Biochemist: The target is a bacterial DUF952 domain-containing protein: MIYHLIEKNIWKKVENEYRPESLDNEGFIHFSTEDQVDGTYQRFYINKDMYLLVIDESKLKAELKYEEADGMSFPHLYGPLNLDAVKEVQDYKYNG

The starting antibody Fv, numbered sequentially along each chain, is: VH: QVQLQQWGAGLLKPSETLSLTCGVYGESVRRYSSSWVRQPPGKRLEWIGEILPDGDTKYHPSLKSRVTISLDMSKNQFSLNLTSVTAADTAVYFCARARSSESPFFDPWGQGTLVTVSS VL: DIQMTQSPSFVSASVGDRVTITCRASQGSNYGPAWYQQKPGKAPKLVIYATNKLESGVPSRFSGSGSGTEFTLTISSLQPEDFATYYCQHFYKYTSFGQGTKLEIK

This is the structural model for those sequences.
């Protein structure tokens, strides 16, 4: 399983597929392994209301690459997220 | 190789606004986050804040009321404004970029600009 | 607020010596720390990132270790070009730096 933090107000507007700005600006969507989620929240999403998407990698239609950044390997999806790959939508709660 | 070049006025009077610009060469300013860090003479590095690729900003709580960091997409630059300066704001100011899109480590850094606030 | 304590503040050592610098943070982080080398009049240079990863072009005599709230930078055989001030960087919600360790060679 891989994971994606998304602001609740943005997720509520997603209909057929998810195309965040990073897809246009960087060419891929940022995902996290389980151990990377809290760090990603601290880095980018402090004080925002977030859902945590739980993603079944086997159902992804776009190419998933694990790419190294600063000694860690991050999942990057090179195309839009097809919504049938979303296994769960969890309420994200950061304890720290 | 990515390089940063910074410029701006280095001598200010109290109450003026510090304004510095950092040009990014070799990649888009939108690729990774952009930060400002300062170093008062003889003291430690102090993180000021950053602007994320999506335009969101984070500032150190002690400076938040006086700091603005901005992107200029057309010039591939980012900037720092620090209002109402005092002698305590005298420092060498560095721009820096995140080494990657996920992590907070800095590489590369600009050459530094000494900003002196007269008494 | 994150409190960063770096020790020692000064080291005077000889070429060939082993030097260890310690950094302690008041809060743990999901990001391992970085270490920067700064020479007078220059910008900091990244040496170690993610606790123990060596930046490209940095000599293998530099190493990093640690976990939780305590981290070390080690230079296994000090060379003349290693004269500098060394800073640790910690990230928890925002970036904090240690106060620095000035390394002087006798």
């Amino acid at each position: 399983m891989i994971y994606h933090l998304i602001e609740k107000n943005i997720w509520k507007k997603v209909e057929n597929e998810y195309r965040p700005e990073s897809l246009d600006n960087e060419g891929f969507i940022h995902f996290s392994t389980e151990d990377q989620v809290d760090g990603t929240y601290q880095r980018f999403y402090i004080n925002k209301d977030m859902y945590l998407l739980v993603i079944d990698e086997s159902k992804l239609k776009a190419e998933l690459k694990y790419e190294e950044a600063d000694g860690m390997s991050f999942p990057h999806l090179y195309g839009p997220l097809n919504l049938d790959a979303v296994k769960e939508v969890q309420d994200y709660k950061y304890n720290g | 190789q990515v390089q940063l070049q910074q410029w701006g006025a280095g001598l200010l009077k109290p109450s003026e606004t510090l304004s510095l610009t950092c040009g990014v060469y070799g990649e888009s300013v939108r690729r990774y986050s952009s930060s400002w860090v300062r170093q008062p003479p003889g003291k430690r590095l102090e993180w000021i804040g950053e602007i994320l690729p999506d335009g969101d900003t984070k500032y150190h709580p002690s400076l938040k009321s006086r700091v603005t960091i901005s992107l200029d997409m057309s010039k591939n630059q980012f900037s720092l404004n620090l209002t109402s300066v005092t002698a305590a704001d005298t420092a060498v100011y560095f721009c820096a970029r995140a080494r990657s899109s996920e992590s907070p480590f800095f590489d590369p850094w600009g050459q530094g600009t000494l900003v002196t606030v007269s008494s | 607020d994150i409190q960063m304590t770096q020790s020692p503040s000064f080291v005077s050592a000889s070429v060939g010596d082993r030097v260890t610098i310690t950094c302690r943070a008041s809060q743990g982080s999901n990001y391992g720390p970085a270490w920067y080398q700064q020479k007078p009049g220059k910008a900091p240079k990244l040496v170690i990132y993610a606790t123990n990863k060596l930046e490209s072009g940095v000599p293998s005599r530099f190493s990093g270790s640690g976990s939780g709230t305590e981290f070390t930078l080690t230079i296994s055989s000090l060379q003349p070009e290693d004269f500098a001030t060394y800073y640790c960087q910690h990230f928890y919600k925002y970036t904090s730096f240690g106060q620095g360790t000035k390394l002087e060679i006798k």

Structural biologist: All the structures and binding effects here come from computation rather than measurement.

Biochemist: What happens with VH Ser103 to Arg in CDR-H3, plus VL Tyr31 to Lys in CDR-L1?

Structural biologist: That variant ranks lower than its parent, the starting design. In the parent, VH Ser103 rests against target Asp70, while VL Tyr31 hydrogen-bonds to the backbone of target Gly39 and lies against Gly39, Arg43 and Met72. The variant cannot be placed reliably, and neither edit can be blamed alone.

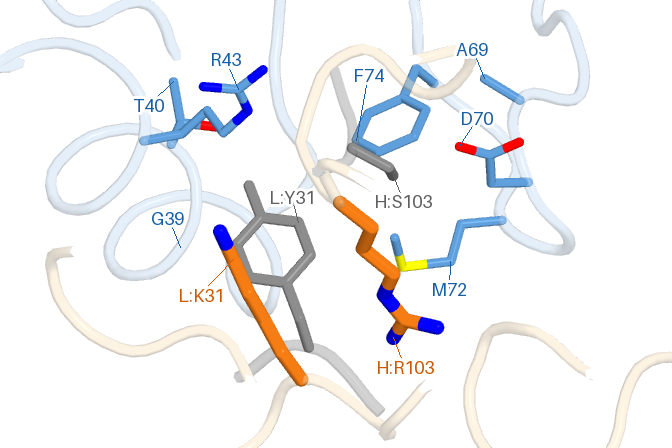
VL Tyr31 to Lys and VH Ser103 to Arg are overlaid on the parent's pose, with old side chains gray, new ones orange, and target residues including Gly39, Arg43 and Asp70 blue. Here and below, any dashes link polar atoms that lie close in one sampled model; the description keeps to bonds found in a majority of the models.

Biochemist: And VL Ser29 to Ala, in CDR-L1?

Structural biologist: It is predicted to be deleterious. The serine has no stable target contact here and the variant's pose is uncertain, so the contacts offer no explanation.

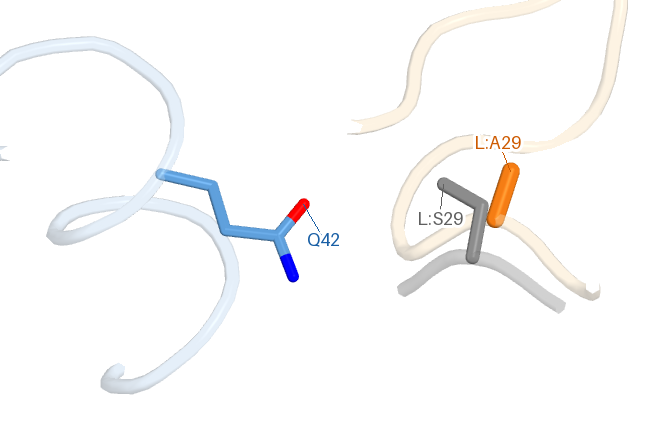
VL Ser29 to Ala is shown with target Gln42.

Biochemist: How about VH Lys58 to Asp in CDR-H2, with VH Pro104 to Asp and Phe105 to Asn in CDR-H3?

Structural biologist: The combination is inferior by the score. In the parent, the lysine hydrogen-bonds to the target backbone at Gln42 and Arg43, the proline touches target Arg43, and the phenylalanine touches target Asp70. No dependable pose emerges to show what the replacements do.

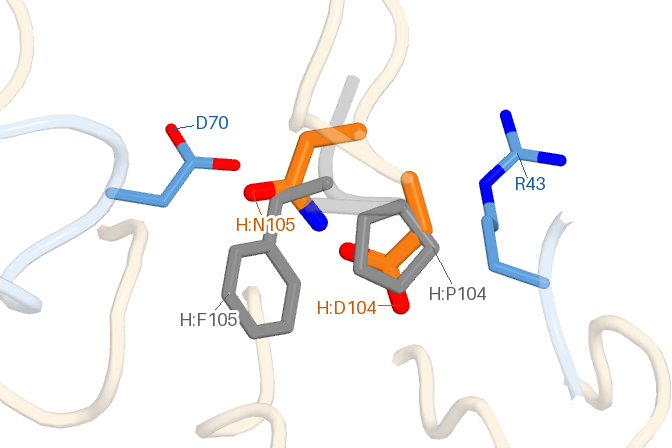
VH Pro104 to Asp and Phe105 to Asn appear with target Arg43 and Asp70.

Biochemist: What about VH Ser103 to Gly alone?

Structural biologist: It ranks lower. Glycine removes the side chain beside target Asp70 and may loosen the loop, though that is only an inference, since the pose is unresolved.

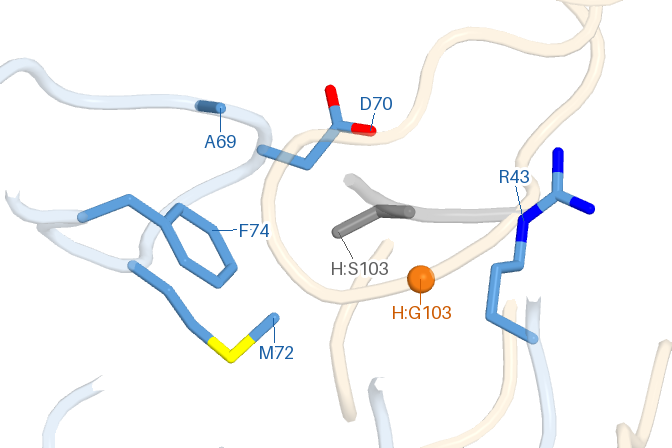
VH Ser103 to Gly is overlaid on the parent's pose near target Ala69, Asp70 and Met72.

Biochemist: Staying in CDR-H3, what does VH Ser101 to Arg do?

Structural biologist: It is predicted to be neutral, so the parent stays. Serine only grazes target Glu26, His30 and Phe44, whereas arginine forms a salt bridge with Glu26 and leans on the other two. Elsewhere, VH Asp54 pairs with target Lys48, and VH Lys58 loses its hydrogen bond to target Arg43. The added contacts bring no net advantage.

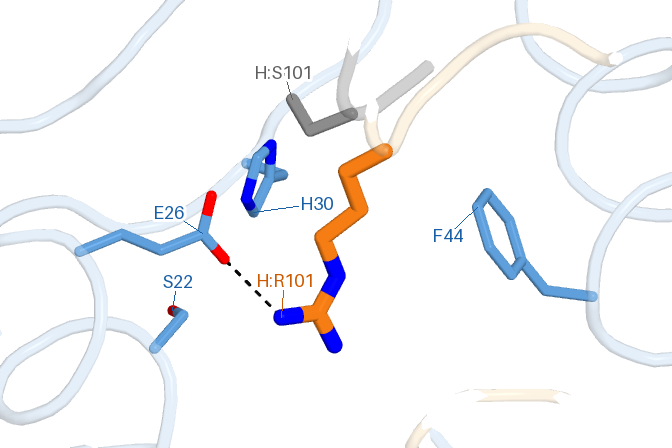
VH Ser101 to Arg is shown with target Glu26, His30 and Phe44.

Biochemist: And VL Tyr31 to Trp?

Structural biologist: This variant ranks higher and becomes the parent. Tryptophan keeps the hydrogen bond to the target's Gly39 backbone and the packing against Gly39, Arg43 and Met72, so its larger ring may simply fill that patch better. Meanwhile, target Gln42 gains a hydrogen bond from VL Ser29 and loses one from VH Lys58.

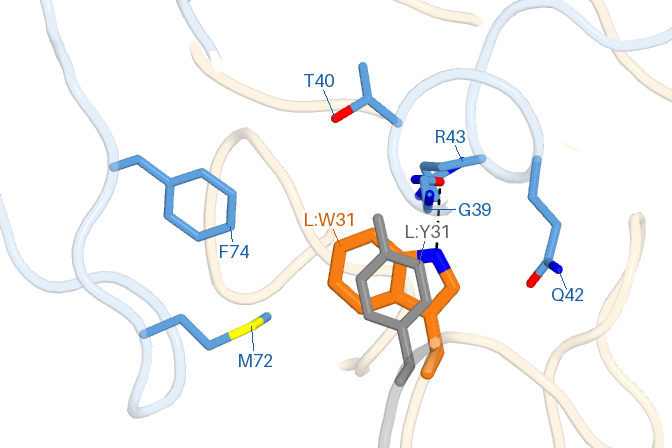
VL Tyr31 to Trp appears with target Gly39, Arg43 and Met72.

Biochemist: How does VL Ser29 to Ala fare on this parent?

Structural biologist: It is inferior by the score. Alanine lacks the hydroxyl that now bonds to target Gln42 and makes no lasting contact. That may contribute, but the edit also ranks lower in the starting design, which lacks the bond.

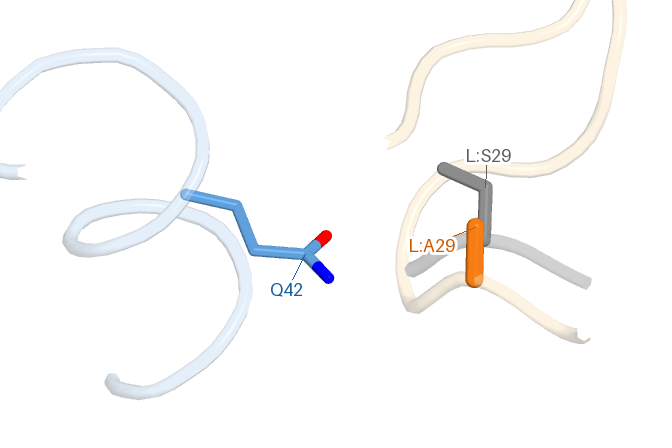
VL Ser29 to Ala is drawn beside target Gln42.

Biochemist: What about VH Arg30 to Thr, Leu52 to Glu and Glu102 to Leu, one in each heavy-chain CDR?

Structural biologist: Together they are predicted to be strongly deleterious. In the parent, VH Arg30 hydrogen-bonds to target Asn25, VH Leu52 sits against target Phe44, and VH Glu102 hydrogen-bonds to target His30 and His76. The variant has no trustworthy pose. Putting a charge beside the phenylalanine and depriving the histidines of their partner are both plausible costs.

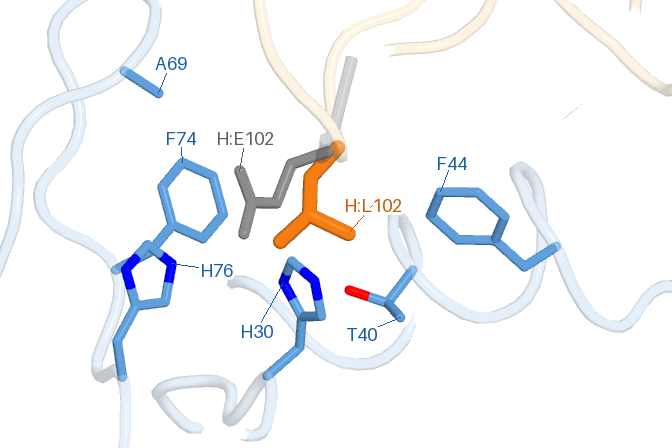
VH Glu102 to Leu is shown with target His30, Phe74 and His76.

Biochemist: And VH Ser101 to Trp?

Structural biologist: It ranks lower. Tryptophan settles against target His30 and Phe44, which serine only brushes. VH Arg99 gains packing with target Asp70, while VH Arg30 loses packing with target Asn25. These contacts do not clearly explain the drop.

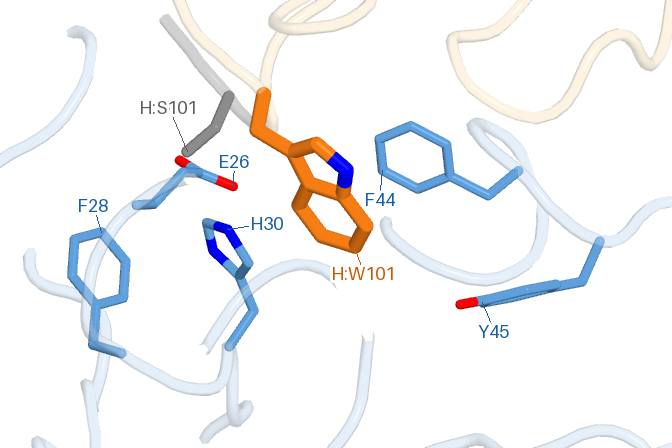
VH Ser101 to Trp appears with target Glu26, His30 and Phe44.

Biochemist: What does VL Trp31 to Met do?

Structural biologist: The variant is far inferior by the score, and its placement is uncertain. Methionine offers neither a flat ring for target Gly39, Arg43 and Met72 nor a side-chain donor for the Gly39 backbone. I infer that this patch prefers an aromatic residue.

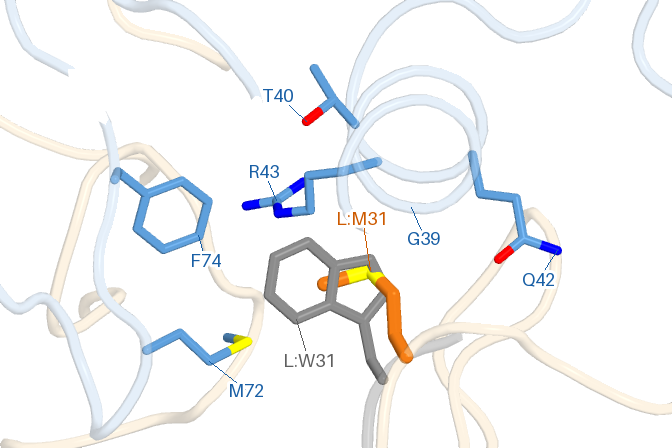
VL Trp31 to Met is shown with target Gly39, Arg43 and Met72.

Biochemist: How about VH Glu102 to Tyr?

Structural biologist: It is predicted to be beneficial and is carried forward. Tyrosine preserves the hydrogen bonds to target His30 and His76 and the contact with Phe74. It adds packing against target His30 and Ala69, and its backbone bonds to target Arg43. A ring with a polar tip seems to suit this aromatic, partly polar site. Elsewhere, VH Arg30 trades target Asn25 for Glu21, and target Asp70 gains a backbone bond from VH Ser103 but loses touch with VH Phe105.

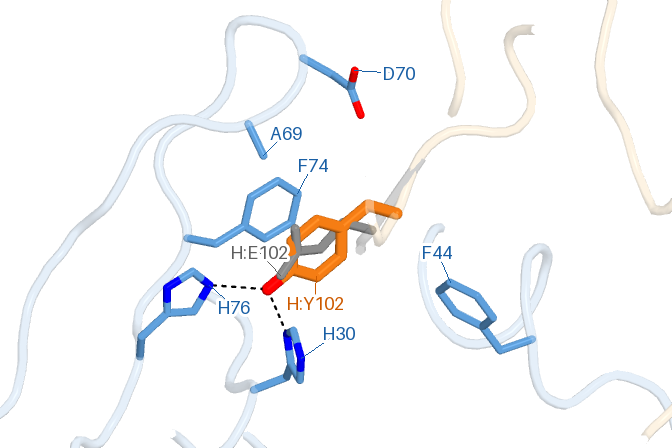
VH Glu102 to Tyr appears with target His30, Ala69, Phe74 and His76.

Biochemist: What about VH Phe105 to Tyr, together with VL Asn30 to Arg in CDR-L1?

Structural biologist: The pair is superior by the score, and both edits join the parent. Neither ring at VH 105 holds a steady target contact. VL Asn30 touches target Asp38 and Gly39 and hydrogen-bonds to Gln42. Arginine keeps those partners, reaching Gln42 through its backbone, and adds a salt bridge to target Asp38 and a hydrogen bond to the target's Asn95 backbone. The charge pairing is a plausible cause, but no variant separates the edits.

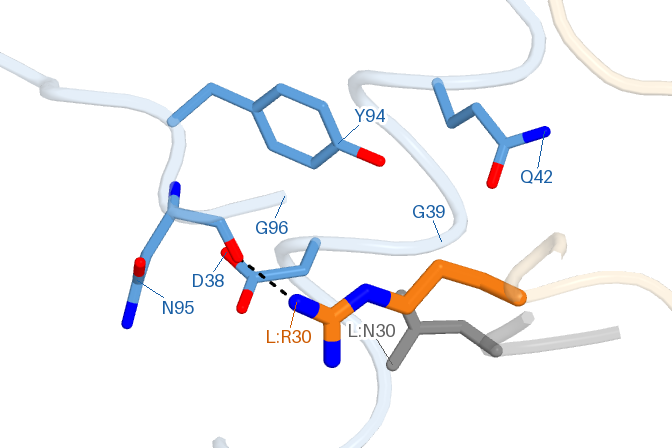
VL Asn30 to Arg is shown with target Asp38, Gln42 and Asn95.

Biochemist: And VH Glu50 to Gly in CDR-H2, with VL Ser29 to Asp and, in CDR-L3, VL Phe91 to Tyr?

Structural biologist: That variant ranks far lower, with no reliable pose. In the parent, target Arg43 forms a salt bridge with VH Glu50 and rests against VL Phe91, while target Gln42 bonds to VL Ser29 and the VL Phe91 backbone. Glycine cannot make the salt bridge, though any of the edits could contribute.

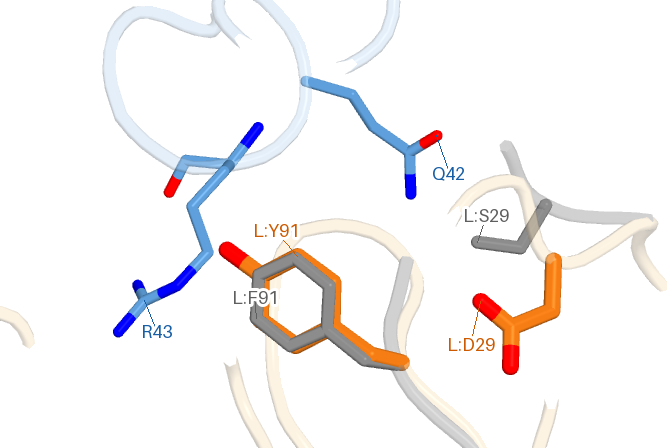
VL Phe91 to Tyr and Ser29 to Asp are overlaid on the parent's pose beside target Gln42 and Arg43.

Biochemist: What does VH Ser101 to Pro do?

Structural biologist: It ranks about level with the parent and is not kept. Serine here hydrogen-bonds to target Glu26, whereas proline merely skims target His30, Phe44 and Ala69. That bond appears dispensable.

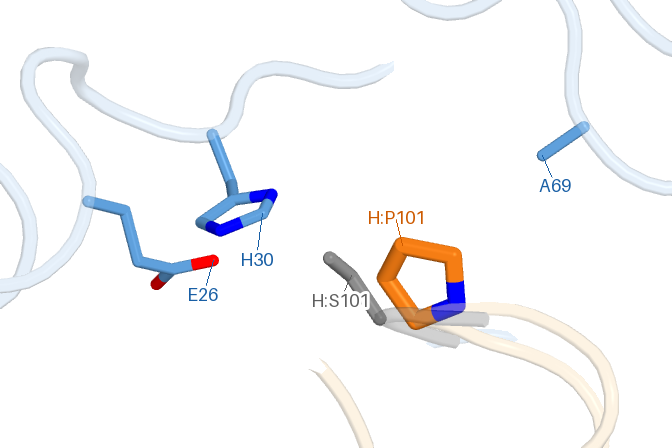
VH Ser101 to Pro appears with target Glu26, His30 and Ala69.

Biochemist: And VL Ser29 to Ala, now that its neighbor is arginine?

Structural biologist: It is predicted to be deleterious. The hydrogen bond to target Gln42 gives way to a glancing contact, and VH Lys58 loses its packing against target Phe44.

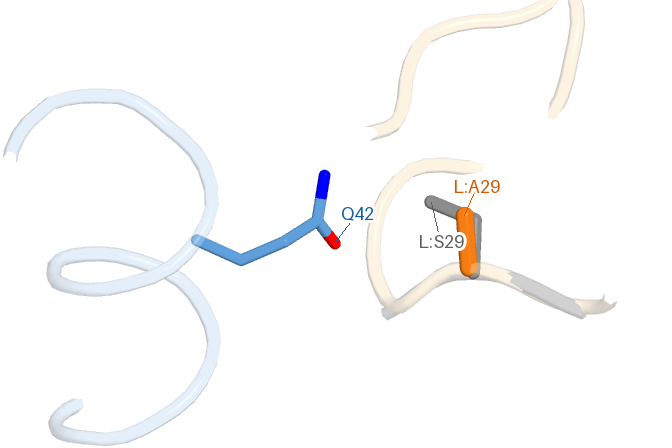
VL Ser29 to Ala is shown next to target Gln42.

Biochemist: How about VH Glu50 to Asp, with the framework edit VL Tyr49 to Asp?

Structural biologist: This pair is far inferior by the score. The shorter VH Asp50 still forms the salt bridge with target Arg43. At VL 49, however, a ring lying against target Asp70 becomes a negative charge close to it. Repulsion is a reasonable suspect, but the edits are not separated, and the backbones of VL Phe91 and Tyr92 also lose their bonds to target Gln42.

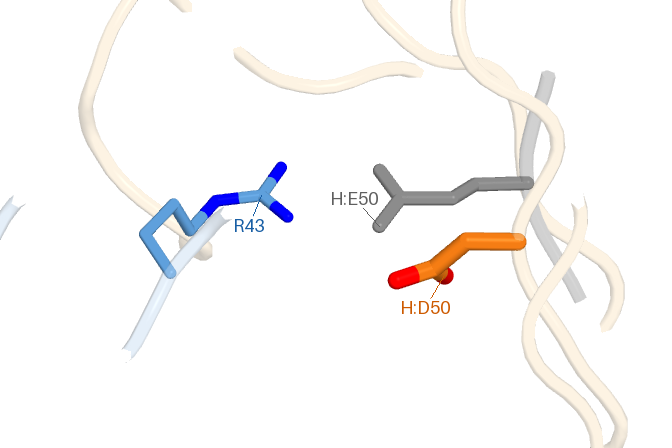
VH Glu50 to Asp is drawn with target Arg43.

Biochemist: What about VH Pro53 to Ile in CDR-H2, VL Ser29 to Ala, and VL Lys93 to Gly in CDR-L3?

Structural biologist: The variant ranks higher, and all three edits are kept. VH Pro53 hardly reaches target Asn25, whereas isoleucine rests against target Glu26. VL Lys93 touches target Ile46, while glycine instead makes a backbone-to-backbone hydrogen bond with target Gln42, perhaps helped by its flexibility. VL Ala29 again gives up the serine's bond to that glutamine. Elsewhere, VL Trp31 gains contact with target Thr40 and Phe74, and VH Asp56 loses its salt bridge to target Lys48. Since the alanine alone ranks lower, the other edits probably compensate, in unknown shares.

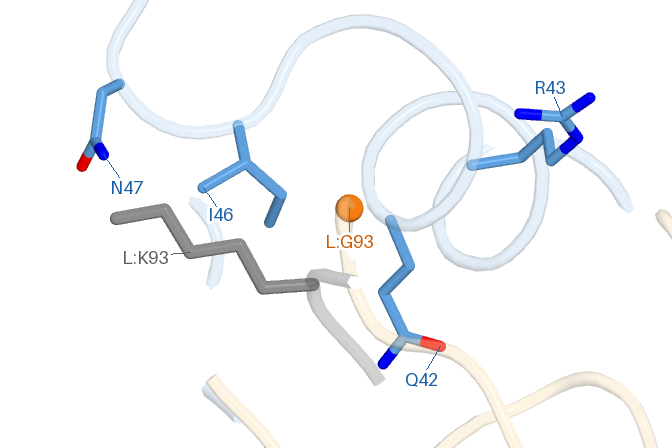
VL Lys93 to Gly appears with target Gln42, Arg43 and Ile46.

Biochemist: And VH Ile53 to Glu with VH Tyr102 to Lys?

Structural biologist: They are predicted to be strongly deleterious together, so the parent stands. Glutamate replaces packing against target Glu26 with a like charge beside it. Lysine touches target His30 and Phe44 and keeps the backbone bond to Arg43, but loses the hydrogen bonds to both histidines and the packing against target Ala69 and Phe74. Either edit could be costly.

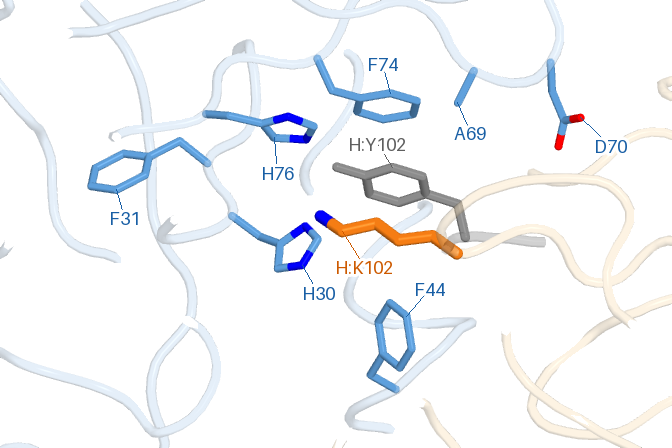
VH Tyr102 to Lys is shown with target His30, Phe44, Phe74 and His76.

Biochemist: Which design is best overall?

Structural biologist: The current parent, which ranks far higher than the start and has a confidently predicted interface. It carries VH Pro53 to Ile, Glu102 to Tyr and Phe105 to Tyr, with VL Ser29 to Ala, Asn30 to Arg, Tyr31 to Trp and Lys93 to Gly.

Its sequence is: VH: QVQLQQWGAGLLKPSETLSLTCGVYGESVRRYSSSWVRQPPGKRLEWIGEILIDGDTKYHPSLKSRVTISLDMSKNQFSLNLTSVTAADTAVYFCARARSSYSPYFDPWGQGTLVTVSS VL: DIQMTQSPSFVSASVGDRVTITCRASQGARWGPAWYQQKPGKAPKLVIYATNKLESGVPSRFSGSGSGTEFTLTISSLQPEDFATYYCQHFYGYTSFGQGTKLEIK

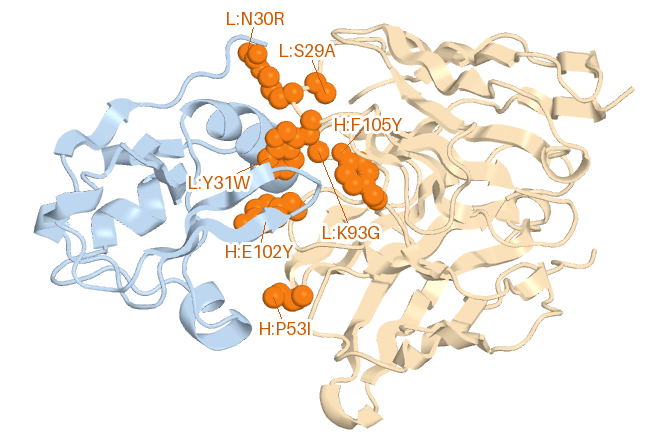
The whole final complex shows the target in pale blue and the binder in pale orange, with side chains that differ from the start as orange spheres.

Biochemist: So what does this target want from a binder?

Structural biologist: The predictions most clearly favor two aromatics, each supported by a single edit. One is tryptophan at VL 31, against target Gly39, Arg43 and Met72. The other is tyrosine at VH 102, which packs while hydrogen-bonding to target His30 and His76.

Combined edits give more tentative support to arginine at VL 30 opposite target Asp38, isoleucine at VH 53, and glycine at VL 93 beside target Gln42. The favored designs also keep VH Glu50 and VL Phe91 at target Arg43, VH Leu52 on target Phe44, and VH Arg99, VH Ser103 and VL Tyr49 around target Asp70.

The predictions disfavor variants that remove either key ring or put acidic residues beside target Glu26 or Asp70, as well as VL Ser29 to Ala on its own. At VH 101, a small serine seems sufficient, since larger side chains add contacts without ranking higher.